Engineer: The target is an alpha/beta fold hydrolase from an unclassified Paenibacillus.

Target sequence: MQLYETMVNNQGVYIHVAEVHRKLRNEQTSLVIIPGLSESAEDYIAIMEKLTPRHIVVITLRGRGRSDSPASGYTLEDHISDIDAAICHLELEQFVLMGYSRGVSYQLGYAVQNPERIQV

Starting nanobody, numbered sequentially along the chain: QVKLEESGGGLVQAGGSLRLSCAASGSIDDIYDIGWFRQAPGKEREFVADISWSLDSEYYADSVKGRFTIYRDNYKNTVYLQMNSLKPEDTAVYYCNADLYYTVKDYWGQGTQVTVSS

The two are predicted to dock like this:
Amino acid sequence: MQLYETMVNNQGVYIHVAEVHRKLRNEQTSLVIIPGLSESAEDYIAIMEKLTPRHIVVITLRGRGRSDSPASGYTLEDHISDIDAAICHLELEQFVLMGYSRGVSYQLGYAVQNPERIQV
Amino acid sequence: QVKLEESGGGLVQAGGSLRLSCAASGSIDDIYDIGWFRQAPGKEREFVADISWSLDSEYYADSVKGRFTIYRDNYKNTVYLQMNSLKPEDTAVYYCNADLYYTVKDYWGQGTQVTVSS
Repeated sequence: MQLYETMVNNQGVYIHVAEVHRKLRNEQTSLVIIPGLSESAEDYIAIMEKLTPRHIVVITLRGRGRSDSPASGYTLEDHISDIDAAICHLELEQFVLMGYSRGVSYQLGYAVQNPERIQV
Repeated sequence: QVKLEESGGGLVQAGGSLRLSCAASGSIDDIYDIGWFRQAPGKEREFVADISWSLDSEYYADSVKGRFTIYRDNYKNTVYLQMNSLKPEDTAVYYCNADLYYTVKDYWGQGTQVTVSS
């Protein structure tokens, strides 16, 4: 298993990004996952590894898991900017966006602002 | 900064074998994995195989699974691609690629030509 982990700087807020199968990003459309508060990124990646291999990205938003927890700045737009910072860092042009729980709201906000990047 | 140098390409008959080498130098402690891509004339570059620098995992494209084997020499900073049962459709320039920890910047070798005649 090949798991990439990095911290992406979003204007001073560091966002944890985990990936599997990065070299497959051009073989099939990447799957980008926004976990909910009660879900572990590591557990989700482990389950997805047992499926057909593809590039999978898990973005942990601010205030959660291994990402920074600033004292303020938790608007919808702040969360959307975390997604955008991670996507720009990864240089992804098109991908399938998947969210769980509150992550669904943030992914929908991002998709409305960036329709050209979302594969339907 | 990482430099990659491929070698081992050449002309071979269908059904034959070749072994490609990818020698890494420079800031090799930053390498996460090394893999191989290939590009035939007029086609997009496609993934072939990948191996973790820690030797935890190997992955192959479906088109080469069972015929190609990727492995690392523990004493040399070199990754090998053993290519068996070669077919004319394996003809391409083969590139090695290194992904690094903590950045999306990757490094490519110059490529080595593999030609499989029928």

Analyst: All structures and binding outcomes here are model predictions, not laboratory measurements.

Engineer: What does V104P do in the nanobody's CDR3?

Analyst: It ranks about the same, so the starting design remains the reference. Proline rests against the target's H89, L90 and E91 just as valine does, suggesting that either compact nonpolar side chain suits this patch. The binder's D99 also gains a salt bridge to target R25, with no net benefit.

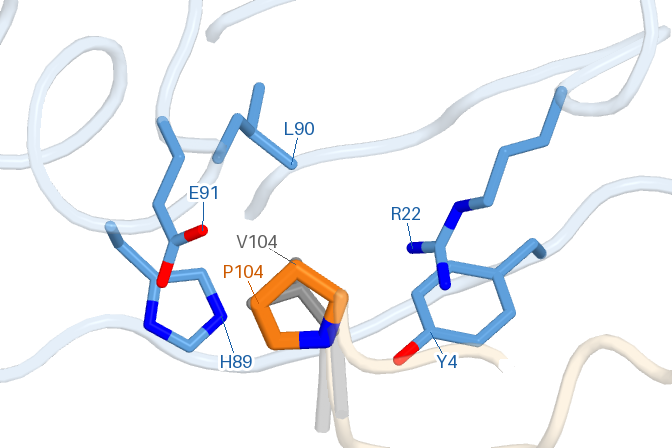
V104P near target R22, H89, L90 and E91, with the old side chain gray, the new one orange and target residues blue. In every panel, a dashed line is a polar contact in that particular model; the discussion ignores those that don't recur across predictions.

Engineer: And D50F, in CDR2?

Analyst: That mutant ranks worse. Aspartate lies against target Q2 and forms a salt bridge with K23. With phenylalanine, the model cannot place the binder reliably. A bulky ring may fit poorly between these polar side chains.

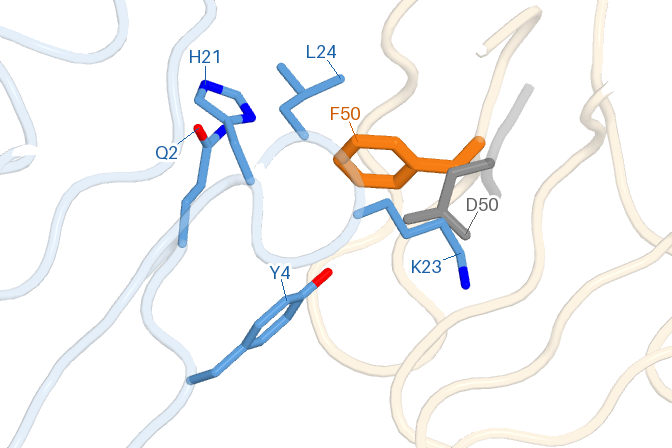
D50F beside target Q2, Y4 and K23.

Engineer: How does Y59Q fare, also in CDR2?

Analyst: Far worse. Tyrosine leans on target H21, while the glutamine mutant has no dependable docked position. A flexible amide probably cannot replace the broad surface of an aromatic ring.

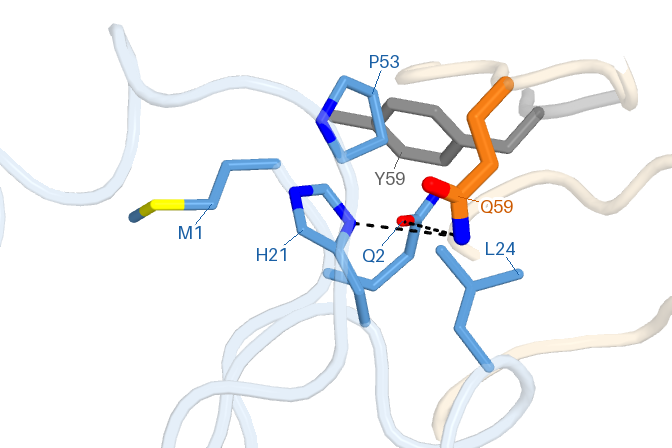
Y59Q with target H21, L24 and P53.

Engineer: What about D33E in CDR1?

Analyst: It ranks worse. Aspartate touches and hydrogen-bonds to target Y4 while pairing with the charge of K23. Glutamate keeps the negative charge, yet the binder's placement becomes uncertain. I infer that reach matters too, and an extra methylene may misalign the carboxylate.

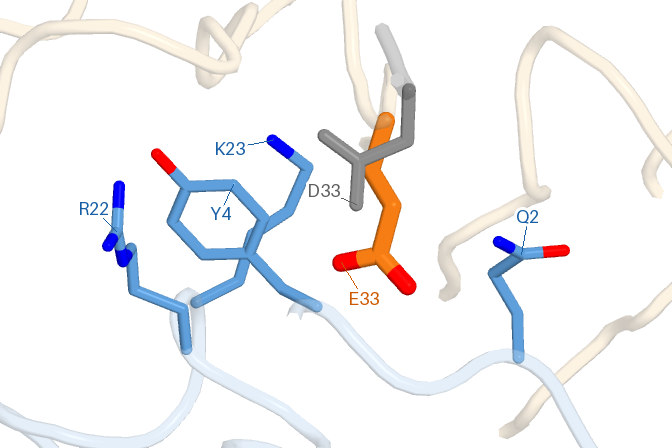
D33E next to target Y4 and K23.

Engineer: What happens next door with Y32V?

Analyst: The ranking gets worse. Tyrosine covers target Q2, L3 and Y4, where a strand begins, and hydrogen-bonds to the L3 backbone. Valine leaves the complex poorly defined, perhaps because its short side chain has neither a ring nor a polar group.

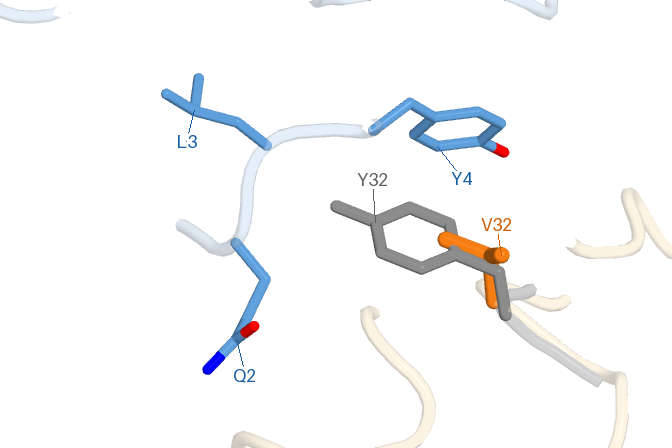
Y32V alongside target Q2, L3 and Y4.

Engineer: Back in CDR2, what comes of S52G?

Analyst: This one ranks better and becomes the reference. Serine sits against target Q2, which glycine only grazes. Elsewhere, the binder's Y59 gains contact with target L24, and its D50 loses the salt bridge to K23. Removing the side chain may let the loop settle differently, and that particular bridge appears dispensable.

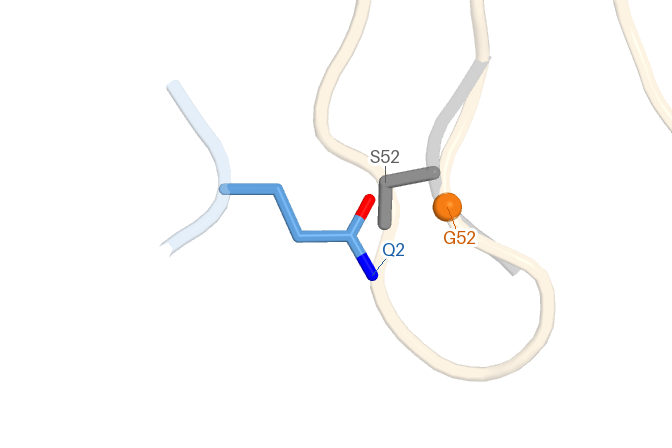
S52G near target Q2.

Engineer: With G52 in place, how does Y32H do?

Analyst: It ranks better, so H32 is carried forward. Histidine keeps the contacts with target Q2, L3 and Y4 and the hydrogen bond to the L3 backbone, but drops the bonds that tyrosine makes to Q2 and the Y4 backbone in the reference. The smaller polar ring may fit more comfortably, though the contacts alone don't explain the gain.

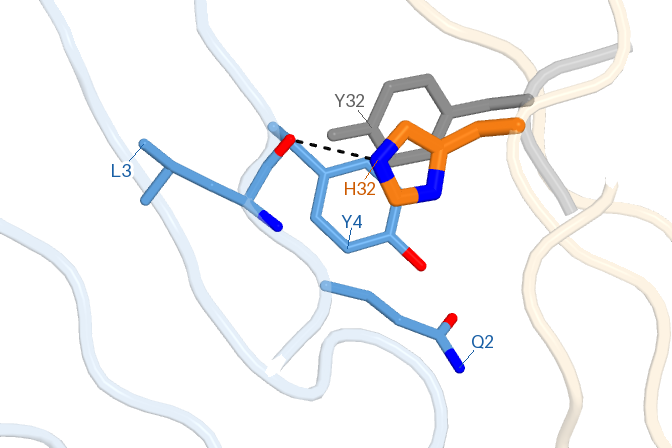
Y32H with target Q2, L3 and Y4.

Engineer: What about D33W together with V104W?

Analyst: The pair ranks far worse, and no trustworthy arrangement emerges. In the reference, D33 bonds to target Y4 and K23, and V104 touches L90 and E91. Tryptophan removes the charge at the first site and adds bulk at both, so either swap could be responsible.

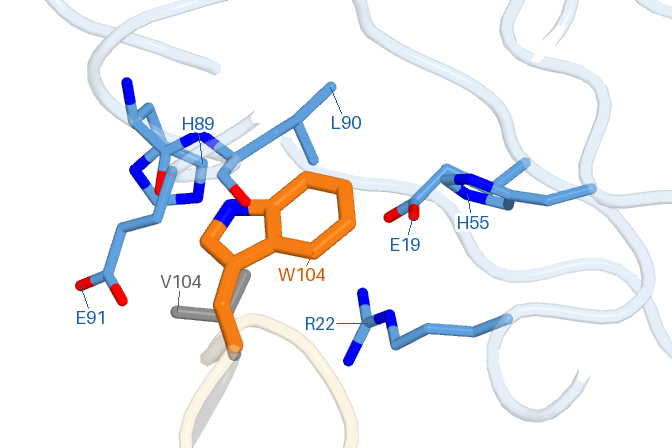
V104W laid onto the earlier design's pose, near target R22, H89, L90 and E91.

Engineer: And Y59D combined with Y102S, in CDR3?

Analyst: That mutant ranks worse. Y59 lies across target H21, L24 and P53, whereas aspartate hydrogen-bonds to H21 and the M1 backbone. Y102 only brushes target E5, T6 and H89, and serine makes no lasting contact. The binder's D33 and S57 gain contacts with target Q2, but its T103 loses a backbone hydrogen bond to R22. Losing the ring at 59 is a plausible cause, although the swaps aren't separated.

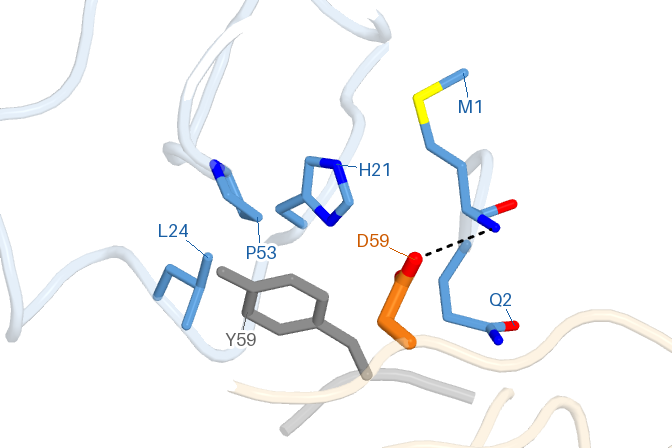
Y59D among target M1, H21, L24 and P53.

Engineer: How does H32S with G52H turn out?

Analyst: It ranks far worse, with the binder's position unresolved. Serine removes the ring that lies along target Q2, L3 and Y4, while histidine adds a ring where glycine just skims Q2. Lost coverage, crowding or both could account for it.

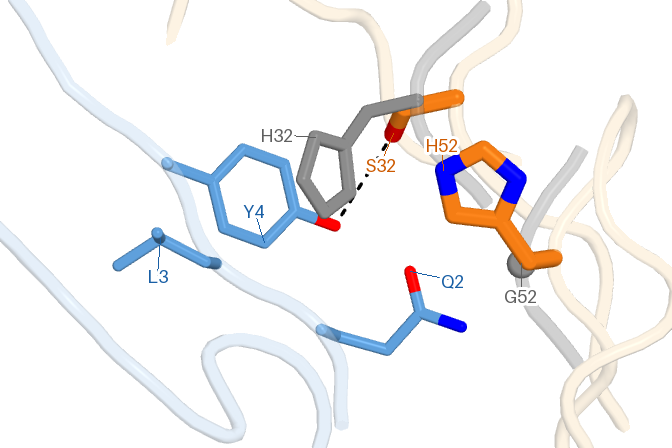
H32S and G52H near target Q2, L3 and Y4.

Engineer: In CDR3, what do N97Y and D99I do together?

Analyst: They leave the design ranking far worse, without a credible docking. N97 hydrogen-bonds to target K23 through both backbone and side chain, and D99 forms a salt bridge with it while touching Y4. Bulkier, greasier replacements probably leave that lysine short of polar partners, but I can't divide the blame.

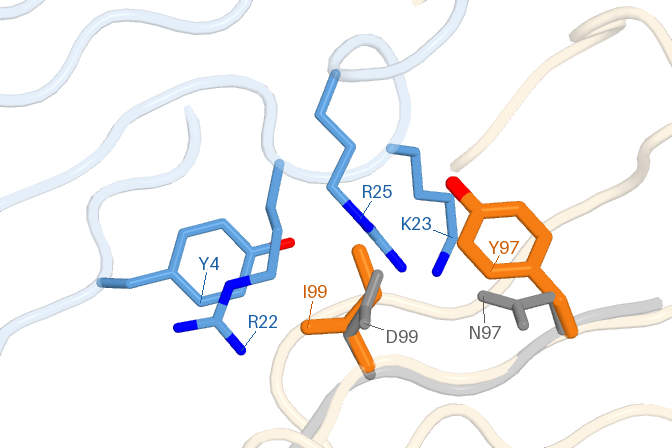
N97Y and D99I laid onto the earlier design's pose, near target Y4, R22, K23 and R25.

Engineer: What about E58T in CDR2 plus Y101K in CDR3?

Analyst: Together they rank better, and both join the reference. Before and after, position 58 only skims target Q2 and position 101 only skims E5, so contacts don't explain the result. Removing an acid and adding a lysine makes the binder more positive, which might help near E5, but neither swap can be credited alone.

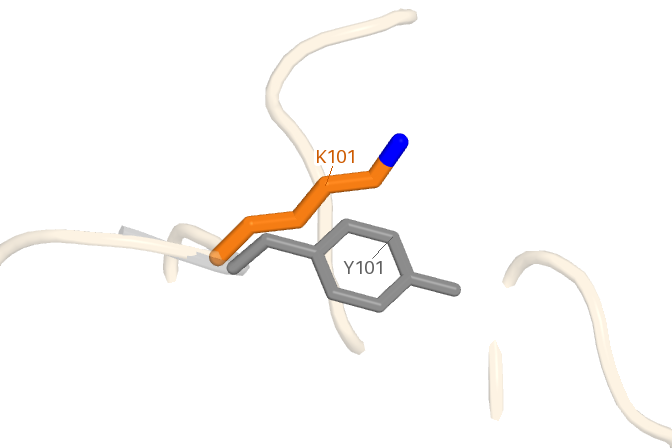
Y101K, with no target residue close enough to be drawn.

Engineer: How does D33H fare alongside S57N in CDR2?

Analyst: Far worse. Histidine still hydrogen-bonds to target Y4 and now touches Q2, but the salt bridge to K23 gives way to a backbone hydrogen bond. Asparagine keeps serine's bonds to target Q2. The binder's D50, Y59 and D99 gain contacts, while its F47 no longer rests against target E27. I suspect the lost charge pair, though S57N may contribute.

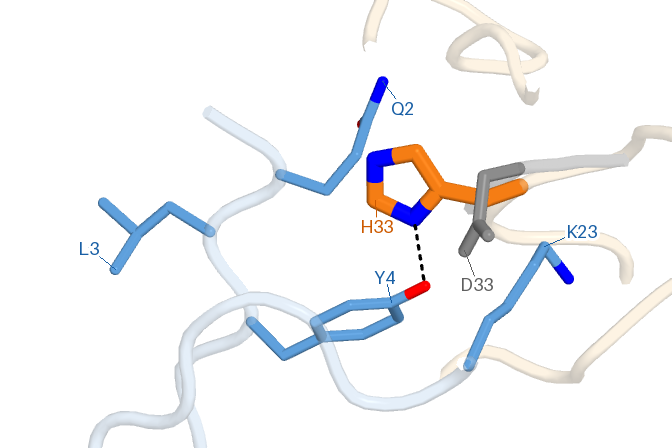
D33H beside target Q2, Y4 and K23.

Engineer: What if H32Y puts the tyrosine back?

Analyst: The reversal ranks worse. Histidine here touches target Q2 and Y4 and bonds to the L3 backbone. Tyrosine adds contact with L3 and a hydrogen bond to the Y4 backbone, yet histidine is again preferred. More contacts need not mean stronger predicted binding.

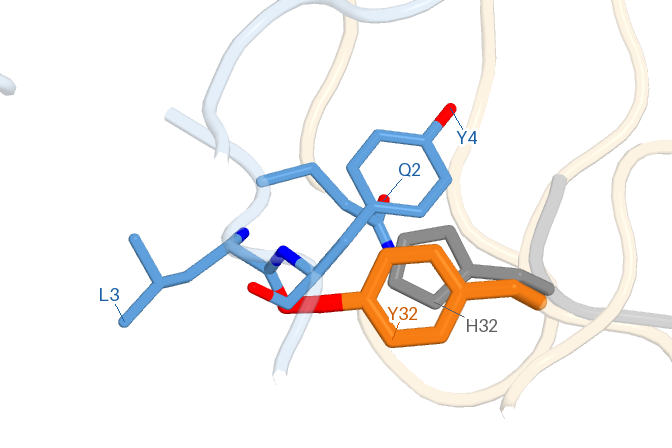
H32Y along target Q2, L3 and Y4.

Engineer: And V104Y on its own?

Analyst: It ranks worse than the reference. Valine touches target L90 and E91, while tyrosine keeps L90, leaves E91 and reaches R22, R25 and H55. Since proline is tolerated in the starting design, this site seems to prefer a compact side chain.

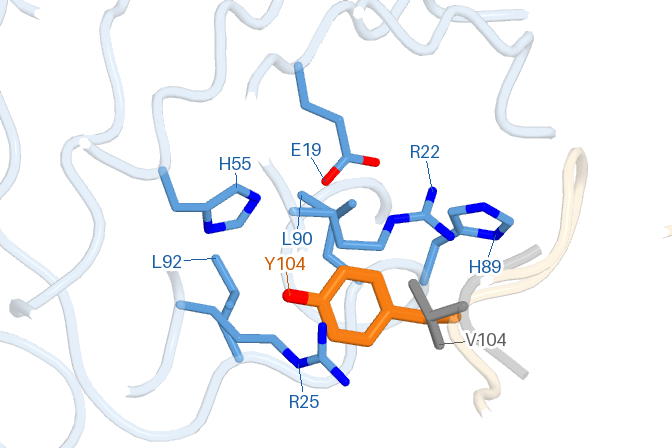
V104Y among target R22, R25, H55 and L90.

Engineer: What does Y59R do?

Analyst: This swap ranks far worse, and the model finds no convincing way to seat the binder. Arginine replaces the ring covering target H21, L24 and P53 with a flexible, charged chain. As with glutamine and aspartate, a strongly polar group seems a poor match for this largely nonpolar patch.

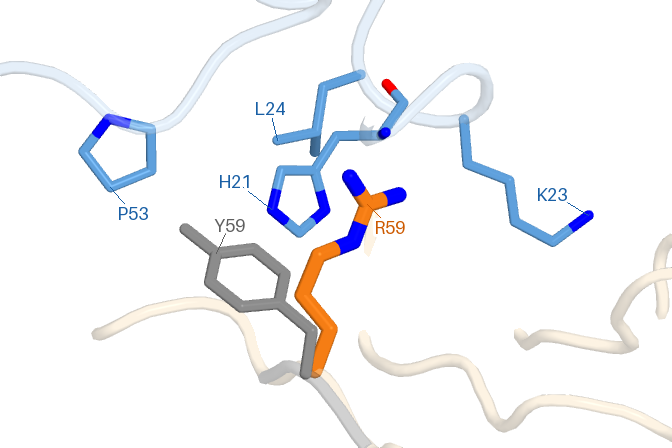
Y59R laid onto the earlier design's pose, near target H21, K23, L24 and P53.

Engineer: How about L100F in CDR3?

Analyst: It ranks about level, so leucine stays. Both residues hydrogen-bond to target R22 through their own backbone, which probably explains why the side chain matters little.

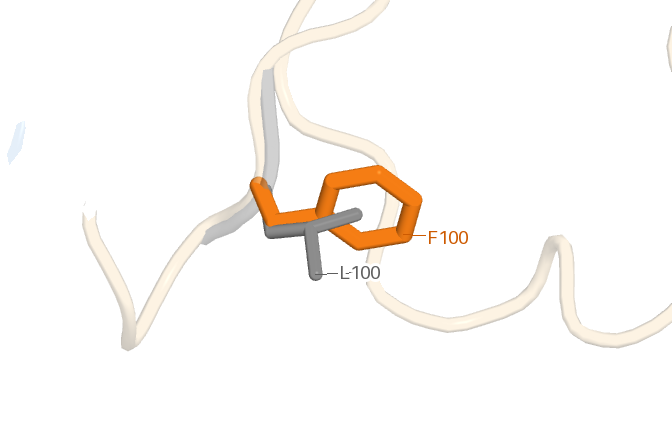
L100F, with no target residue near enough to be drawn.

Engineer: Which design is best overall?

Analyst: The one carrying Y32H, S52G, E58T and Y101K. It ranks far better than the start, and its predicted interface is moderately confident.

Final sequence: QVKLEESGGGLVQAGGSLRLSCAASGSIDDIHDIGWFRQAPGKEREFVADIGWSLDSTYYADSVKGRFTIYRDNYKNTVYLQMNSLKPEDTAVYYCNADLKYTVKDYWGQGTQVTVSS

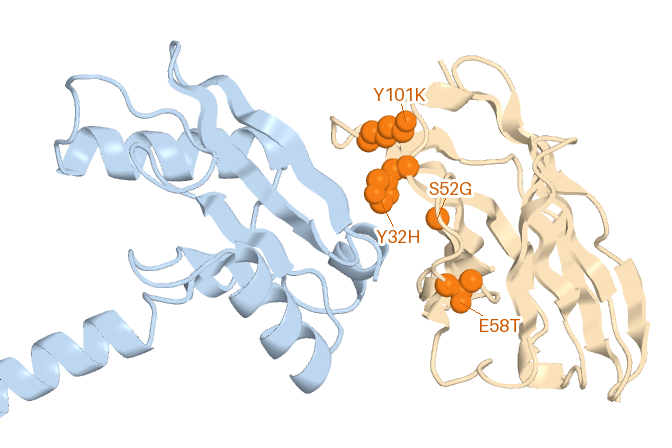
The whole final complex, with the target pale blue, the binder pale orange and side chains that differ from the start as orange spheres.

Engineer: So what does this target want from a binder?

Analyst: The predictions favor a polar surround for the target's helical K23, with salt bridges from the binder's D33 and D99 and hydrogen bonds from N97. At 33, aspartate does better than glutamate. They favor histidine at 32 along the start of the target's strand, tyrosine at 59 over H21, L24 and P53, and a compact nonpolar residue at 104 against L90 and E91. Near target Q2, glycine is preferred at 52, while S57 supplies hydrogen bonds. T58 and K101 are favored as a pair.

The binder's framework F37 and F47 also lie against target K23, its D106 pairs with R25, and its backbone at 100 and 103 bonds to R22, though the value of these contacts isn't isolated. The predictions argue against bulky rings at 50 or 104, losing the ring at 32 or 59, and stripping polar partners from the target's K23.